The binder covers a face of a WYL domain-containing protein from Geomicrobium. This surface is mostly β-strand, with arginines lying among aromatic side chains, so it offers both positive charge and flat rings to pack against. The binder is an antibody Fv.

Target: MQTILENSCVKRQKLCMIYKSESGNFTKRVVLIQTYDDRLINAWCFKSQAYRRFLRKNILAIEPVNTYG

Starting design: VH: EVQLVESGGGLVQPGGSLRLSCAASGFTSSNINAHWVRQAPGQGLEWVAYIDTDVDTTSYADSVKGRFTISADTSKNTAYLQMNSLRAEDTAVYYCARDKLDGDGLSSLGRLDYWGQGTLVTVSS VL: DIQMTQSPSSLSASVGDRVTITCRASQSINSAFAWYQQKPGKAPKLLIYSATRLQSGVPSRFSGSRSGTDFTLTISSLQPEDFATYYCQQLYLKKYIFTFGQGTKVEIK

The two are predicted to dock like this:
């Protein structure tokens, strides 16, 4: 996970994330990581066109979005 | 339609305490991402406090740190501001505000889409 | 520490004028920006979020732009309902601290 987060932060790689909120909702999001620490991620969320915080322990899956160009 | 209703304002002596409530309706998510923003008479907006129950975080303006506590009860869709050790400079209209939920029921940061009508707190002897 | 300087503090304009309001932030890295309108006795209303994004239901004559640490709200053709006070707002994402500018009162000339 650390390398994926750093590549998004530095290289602006879009990530696809599956997130389970504290209320139990599952969401799929395409994000660009802005900042992160051991507990939290701040990312630009393309669906909401705004920044969003994510609790790292609640990320169920995260992977790069493939792009060409 | 989303509605936010503040309550609990009033007249209080310096050094006193007051608890504000912000009851919300029309949200589809149980998570609370709420702010308190105040405005002294004839003055500009001042952010006071923030809570996000999804990521279990709070933050406060320096002017209120250690005196005010923001909290939430997700079962009631209500945010609170406990104000202790009140001072004359805390006199203001207190607004609650929340972000718009996206299609998956998560709120976004840095945008205050919904505002209540405000509740007046007067700190005076 | 994040500081916002909003200018001008007030301006007079006529219906149809192009109006520009600027906020200068002490830093803009890891931050989100928004603009609000407030009429007397009313709660603020969100106009622009994420520096440039128009809020749903806000007329297209409102726009936001960014150049480095300078953030600008533009009203392309001022309407009678636009006489109000405008506030910029910054969120510093890392510490989750919100800061409002001092406000700009737009008055009828």
């Amino acid at each position: 996970m650390q390398t994926i987060l750093e590549n998004s932060c530095v290289k602006r790689q879009k990530l696809c994330m599956i997130y389970k909120s504290e209320s139990g909702n599952f969401t799929k999001r395409v994000v660009l990581i802005q900042t992160y620490d051991d507990r939290l991620i701040n990312a630009w969320c393309f669906k909401s066109q705004a920044y969003r915080r994510f609790l790292r322990k609640n990320i169920l899956a995260i992977e790069p979005v493939n792009t060409y160009g | 339609e989303v509605q936010l209703v503040e309550s609990g304002g009033g007249l209080v002596q310096p050094g006193g305490s007051l608890r504000l409530s912000c009851a919300a309706s029309g949200f589809t998510s149980s998570n609370i991402n709420a702010h308190w923003v105040r405005q002294a008479p004839g003055q500009g907006l001042e952010w006071v406090a923030y809570i996000d129950t999804d990521v279990d975080t709070t933050s406060y303006a320096d002017s209120v740190k250690g005196r005010f506590t923001i909290s939430a009860d997700t079962s009631k869709n209500t945010a609170y501001l406990q104000m202790n050790s009140l001072r004359a400079e805390d006199t203001a209209v207190y607004y609650c505000a929340r972000d718009k939920l996206d299609g998956d029921g998560l709120s976004s940061l840095g945008r205050l889409d919904y505002w209540g009508q405000g509740t007046l707190v007067t700190v005076s002897s | 520490d994040i500081q916002m300087t909003q200018s001008p503090s007030s301006l007079s304009a006529s219906v149809g004028d192009r109006v520009t309001i600027t906020c200068r932030a002490s830093q803009s890295i890891n931050s989100a920006f928004a603009w609000y309108q407030q009429k007397p006795g009313k709660a603020p209303k969100l106009l622009i979020y994420s520096a440039t994004r128009l809020q749903s239901g806000v007329p297209s004559r409102f726009s936001g732009s960014r150049s480095g640490t300078d953030f600008t709200l533009t009203i392309s053709s001022l309407q009678p309902e636009d006489f109000a006070t405008y506030y910029c707002q910054q969120l510093y994402l890392k510490k989750y601290i919100f800061t409002f500018g001092q406000g700009t009162k737009v008055e009828i000339k």

Every structure and binding outcome here is predicted, and none is measured. Numbering runs sequentially along each chain. Binder residues are marked heavy or light, and unmarked residues belong to the target. Each variant is compared with the baseline, the best design so far.

## Variant 1: heavy CDR-H2 and CDR-H3

Heavy Asp54Tyr/Ser107Leu leaves computed binding about the same. Heavy Asp54 only grazes the target, whereas tyrosine hydrogen-bonds to Tyr19 and Asn58 and packs against Glu22 and Leu55. Heavy Leu107, however, loses the serine's backbone hydrogen bond to Arg52. Gain and loss may cancel, and the baseline stays.

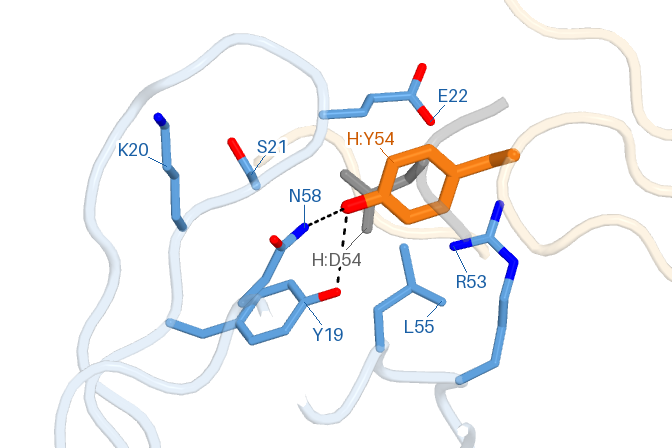
Heavy Asp54Tyr near Tyr19, Glu22, Leu55 and Asn58, with the old side chain gray, the new one orange and target residues blue. The close-ups each come from a single predicted structure, whose polar contacts are dashed; only those that persist from model to model count as bonds in the text.

## Variant 2: charges and a leucine

With heavy Asp54Lys/Gly103Glu and light Tyr49Asn/Leu93Ile, predicted binding barely moves. Heavy Lys54 forms a salt bridge with Glu22, and heavy Glu103 reaches Ser21, Ser23 and Asn25. Light Asn49 drops a faint contact, while light Ile93 keeps Asn42 and Tyr51 but loses Gln34. The added polar contacts bring no net benefit, and nothing carries forward.

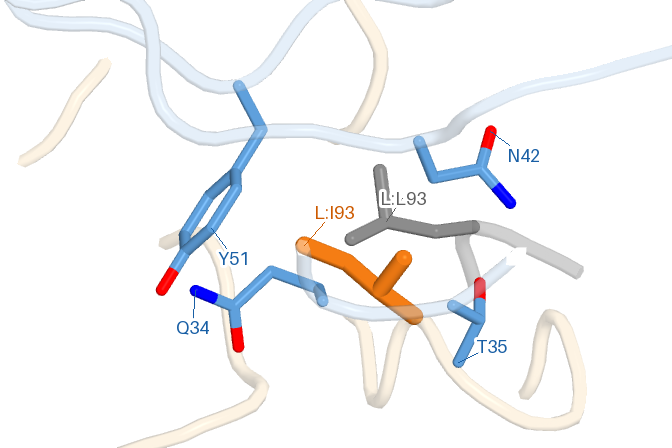
Light Leu93Ile beside Gln34, Asn42 and Tyr51.

## Variant 3: heavy 106 and light 32

Heavy Leu106Gln with light Ala32Thr is more likely to bind, by the model. Heavy Leu106 lies against Tyr19 and Arg29; glutamine keeps Tyr19 and shifts to Arg52. Its polar amide may suit these charged surroundings. Light Thr32, in CDR-L1, rests on Tyr51 as alanine did. Either edit could be responsible, and both enter the baseline.

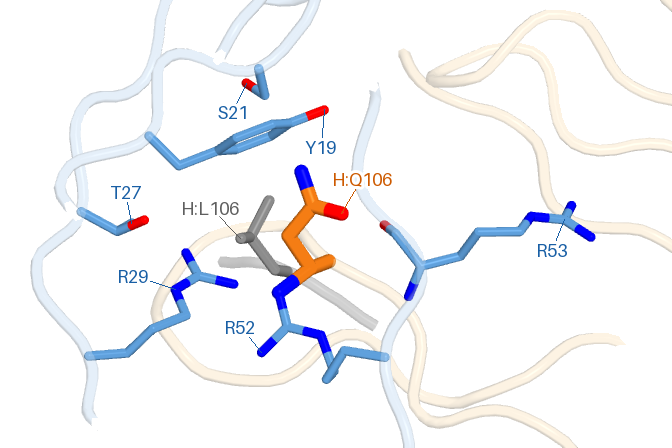
Heavy Leu106Gln among Tyr19, Arg29 and Arg52.

## Variant 4: CDR-H3 and the CDR-L2 region

Computed binding falls sharply for heavy Asp102Gln/Asp104Thr with light Tyr49Thr/Ser50Trp, and the model cannot place the binder reliably. In the baseline, both heavy aspartates pair with Arg52, and heavy Asp104 also with Arg29. Neutral replacements cannot make those salt bridges. Tryptophan may also crowd the spot where light Ser50 meets Trp44 and the Gln49 backbone. The edits are dropped.

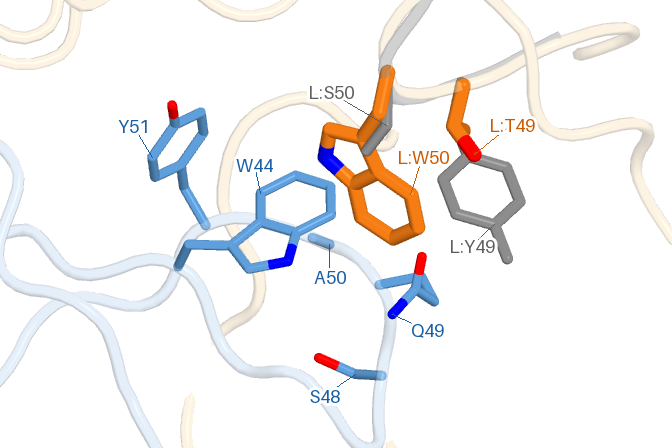
Light Ser50Trp/Tyr49Thr laid onto the baseline pose, near Trp44, Gln49 and Tyr51.

## Variant 5: heavy 52 and 108, light 50

Heavy Asp52Gly/Ser108Arg with light Ser50Leu sends computed binding down. Glycine gives up the salt bridge to Arg53, and heavy Tyr50 loses its hydrogen bond there too. Heavy Arg108 puts positive charge beside Arg52, whose bridge to heavy Asp104 disappears. Light Leu50 packs on Trp44 and Tyr51 but lacks the serine's bond to Gln49. Poorer charge matching is a plausible cause, and the baseline holds.

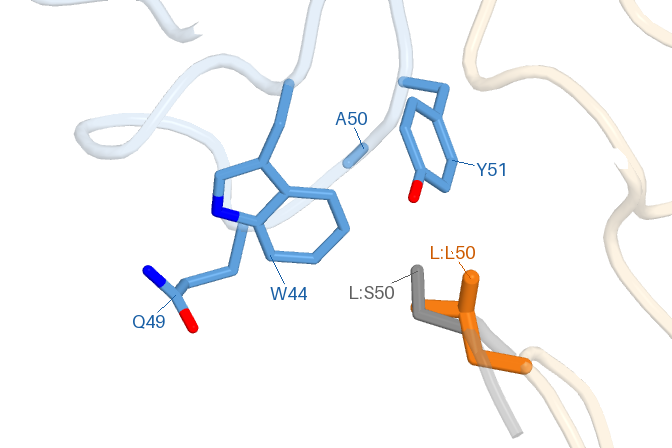
Light Ser50Leu next to Trp44, Gln49 and Tyr51.

## Variant 6: three hydrophobic replacements

Heavy Thr57Val/Gln106Ile with light Leu93Phe is far less likely to bind, by the model, and yields no trustworthy pose. In the baseline, heavy Thr57 hardly reaches the target, heavy Gln106 lies against Tyr19 and Arg52, and light Leu93 against Tyr51. Isoleucine's branching or phenylalanine's bulk might fit poorly, but the effects cannot be separated. None is kept.

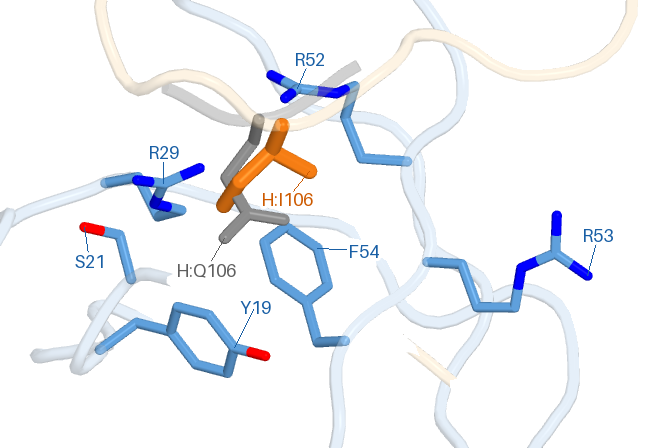
Heavy Gln106Ile near Tyr19, Arg29 and Arg52.

## Variant 7: heavy 57 and 106

Heavy Thr57Val/Gln106Glu also lowers predicted binding steeply, leaves the pose uncertain and is discarded. Glutamate has nearly glutamine's shape, and an acid beside Arg52 looks reasonable, so the baseline contacts do not explain this result. The valine, shared with the previous variant, could also contribute.

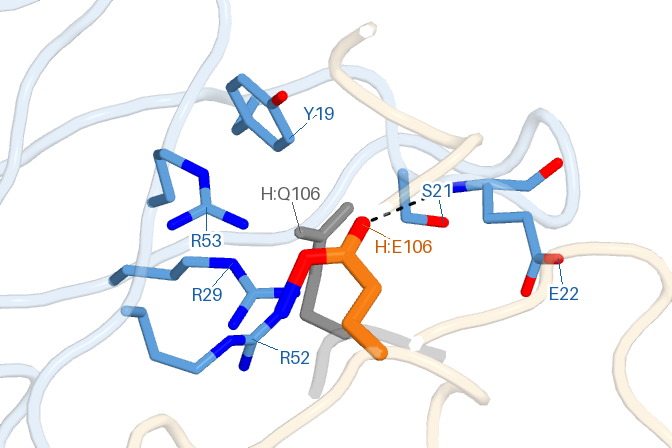
Heavy Gln106Glu near Tyr19, Glu22, Arg29 and Arg52.

## Variant 8: edits across three loops

For heavy Val55Asn/Asp56Ser/Asp102Asn with light Lys94Arg, computed binding goes far down, with no dependable pose. Heavy Val55 normally packs against Leu40, Arg53 and Leu55, a largely greasy patch that probably suits asparagine poorly. Heavy Asn102 also lacks the charge to pair with Arg52. The other edits alter lesser contacts with Arg39 and Thr35. The baseline is unchanged.

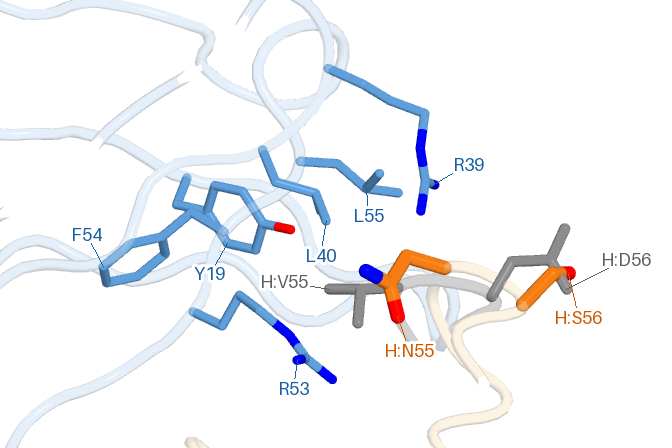
Heavy Val55Asn/Asp56Ser laid onto the baseline pose, beside Arg39, Leu40, Arg53 and Leu55.

## Variant 9: the CDR-H3 aspartates

Heavy Asp102Glu/Asp104Trp makes binding much less likely in the model, which finds no settled pose. Glutamate keeps the charge but lengthens the side chain, while tryptophan replaces the acid bridging Arg29 and Arg52 with a bulky ring. This pair of aspartates appears important, though their separate roles remain unresolved. Both stay in the baseline.

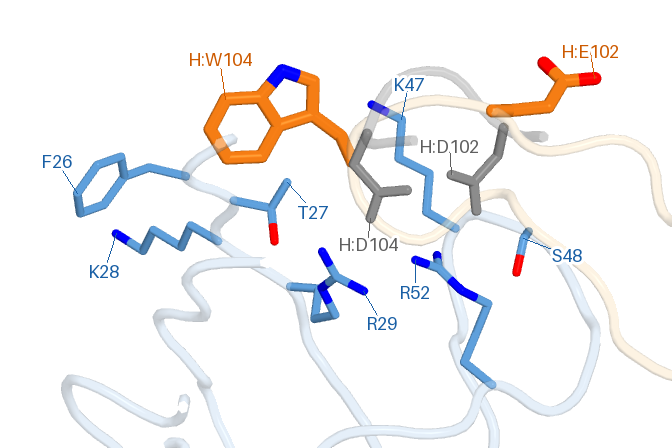
Heavy Asp104Trp/Asp102Glu laid onto the baseline pose, near Thr27, Arg29 and Arg52.

## Variant 10: CDR-L1 and CDR-L2

Computed binding goes up with light Asn30Asp/Arg53Tyr. Light Asp30 keeps the asparagine's hydrogen bond to Gln34 and its packing on Thr35. Light Tyr53 preserves the arginine's contacts with Gln49 and adds packing against Trp44. The aromatic contact may help, as may a less positive binder facing an arginine-rich surface. Both edits carry forward.

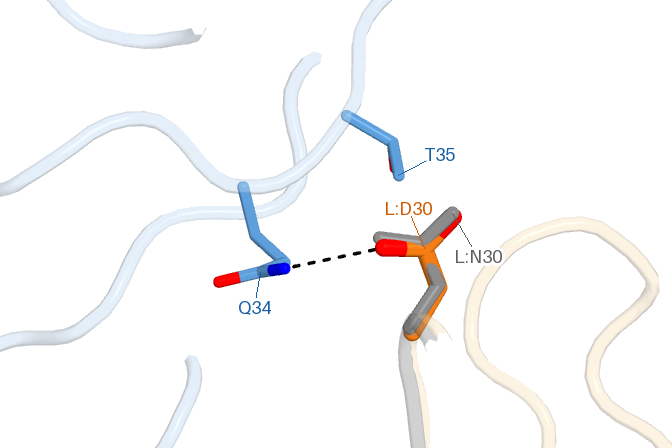
Light Asn30Asp beside Gln34 and Thr35.

## Variant 11: valines and aromatics

Heavy Val55Tyr/Thr57Val/Asp113Val with light Tyr96Phe raises predicted binding and becomes the baseline. Heavy Tyr55 retains the valine's contacts, adds packing on Phe54, and hydrogen-bonds to Arg52 and the Arg53 backbone. Heavy Val57 loses a hydrogen bond to Arg39, and heavy Val113 has no lasting contact. Light Phe96 stays on Arg53 but lets go of Leu40 and Asn42.

Heavy Tyr55 is the likeliest contributor, though it is not tested alone. Heavy Val57 is tolerated here, which casts suspicion on its companion edits in variants 6 and 7.

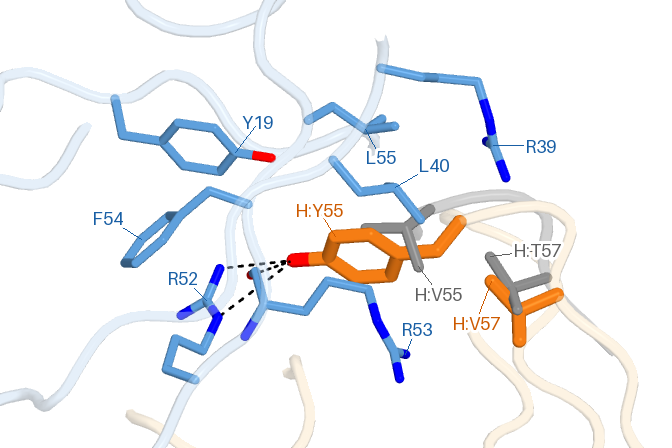
Heavy Val55Tyr/Thr57Val near Arg39, Leu40, Arg53, Phe54 and Leu55.

## Variant 12: four heavy-chain positions

Heavy Asp54Ile/Tyr55Trp/Asp102Ala/Leu109Ile brings a large drop in computed binding and no credible pose. Alanine cannot make heavy Asp102's salt bridges to Arg29 and Arg52, and tryptophan lacks heavy Tyr55's hydroxyl. Isoleucine reshapes heavy Leu109, which lies along Tyr51, Arg52 and Arg53. With several central contacts at stake, no single cause stands out. The baseline remains.

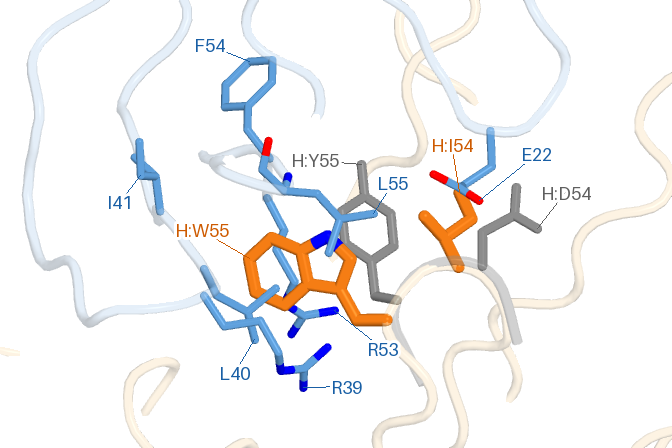
Heavy Tyr55Trp/Asp54Ile laid onto the baseline pose, near Glu22, Leu40, Arg53 and Phe54.

## Variant 13: two tyrosines

The model rates heavy Asp56Tyr/Leu109Tyr far less likely to bind and cannot position it with confidence. Heavy Asp56 only brushes Arg39, but heavy Leu109 both packs on the target and pairs backbone to backbone with Tyr51. A ring may be too large for that spot. Neither edit is kept.

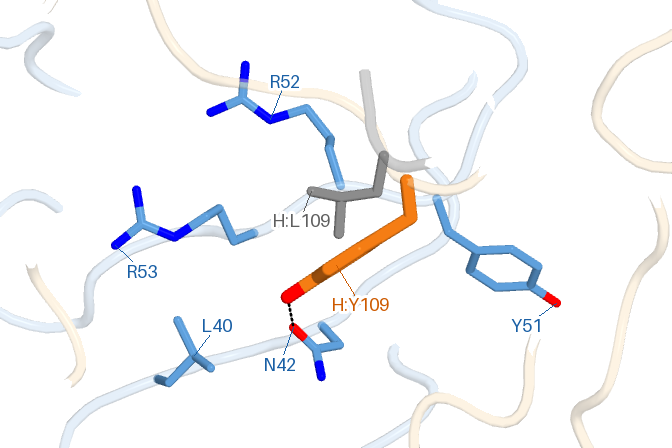
Heavy Leu109Tyr beside Tyr51, Arg52 and Arg53.

## Variant 14: heavy 54 and 109, light 32

Predicted binding is far lower for heavy Asp54His/Leu109Val with light Thr32Met, so the baseline stands. Heavy Val109 keeps the leucine's contacts, light Met32 still touches Tyr51, and heavy His54 adds Leu55. Elsewhere, heavy Tyr55 loses its bond to Arg52 and light Asp30 its bond to Gln34, while CDR-H1 gains contacts with Glu22. Valine may fill the space less well, but these changes hardly explain so large a drop.

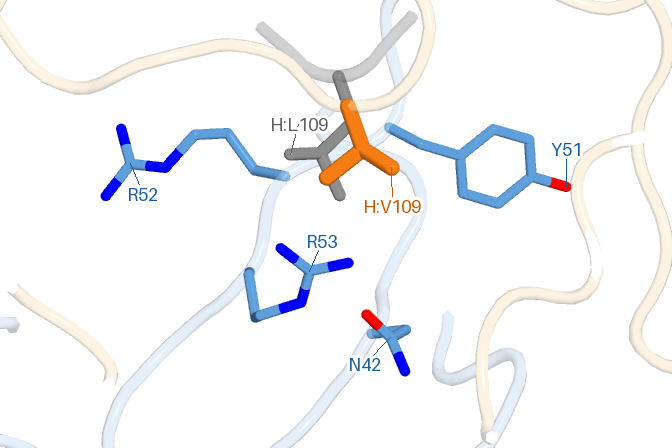
Heavy Leu109Val beside Tyr51, Arg52 and Arg53.

## Variant 15: a proline in CDR-H3

With heavy Ile32Leu/Ser107Pro and light Thr52Ser, computed binding goes up, and all three edits are kept. Heavy Ser107 makes only faint contact in the baseline, whereas heavy Pro107 hydrogen-bonds to Arg52 through its backbone. Proline may hold the loop in a suitable shape. The other edited residues have no steady target contact, though indirect effects are possible. Heavy Ser29 gains a bond to Ser23, while heavy Tyr55 loses its bond to Arg52.

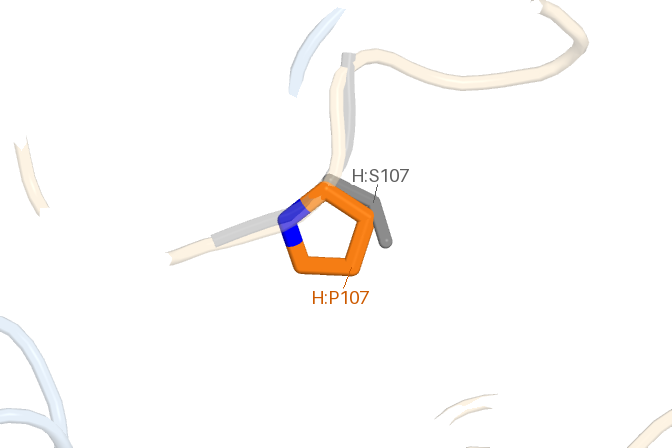
Heavy Ser107Pro, with no target residue close enough to be drawn.

## What the predictions favor

Variant 15 is the best design overall, with a confidently modelled interface and far better predicted binding than the start.

Final design: VH: EVQLVESGGGLVQPGGSLRLSCAASGFTSSNLNAHWVRQAPGQGLEWVAYIDTDYDVTSYADSVKGRFTISADTSKNTAYLQMNSLRAEDTAVYYCARDKLDGDGQPSLGRLVYWGQGTLVTVSS VL: DIQMTQSPSSLSASVGDRVTITCRASQSIDSTFAWYQQKPGKAPKLLIYSASYLQSGVPSRFSGSRSGTDFTLTISSLQPEDFATYYCQQLYLKKFIFTFGQGTKVEIK

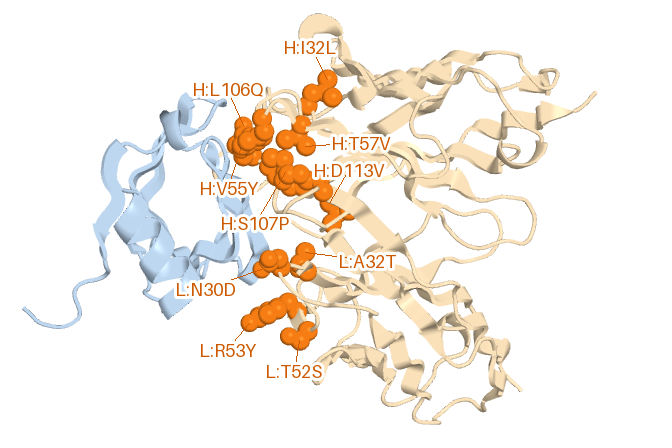
The final complex, with the target pale blue, the binder pale orange and side chains that differ from the start as orange spheres.

The predictions favor short acids facing the target's arginines: heavy Asp102 and Asp104 for Arg29 and Arg52, and heavy Asp52, supported by heavy Tyr50, for Arg53. They favor leucine at heavy 109 along the Tyr51 strand, with glutamine and proline at heavy 106 and 107.

Around that core, tyrosine suits heavy 55, against Leu40, Phe54 and Leu55, and light 53, against Trp44 and Gln49. Small polar residues fit light 30, 32 and 50, while light Leu93 and Phe96 pack on Tyr51 and Arg53, respectively.

The predictions argue against removing the key acids, placing positive charge beside Arg52, enlarging light Ser50 or replacing heavy Leu109. Because every variant combines edits, these preferences are inferences, and extra contacts alone do not guarantee better computed binding.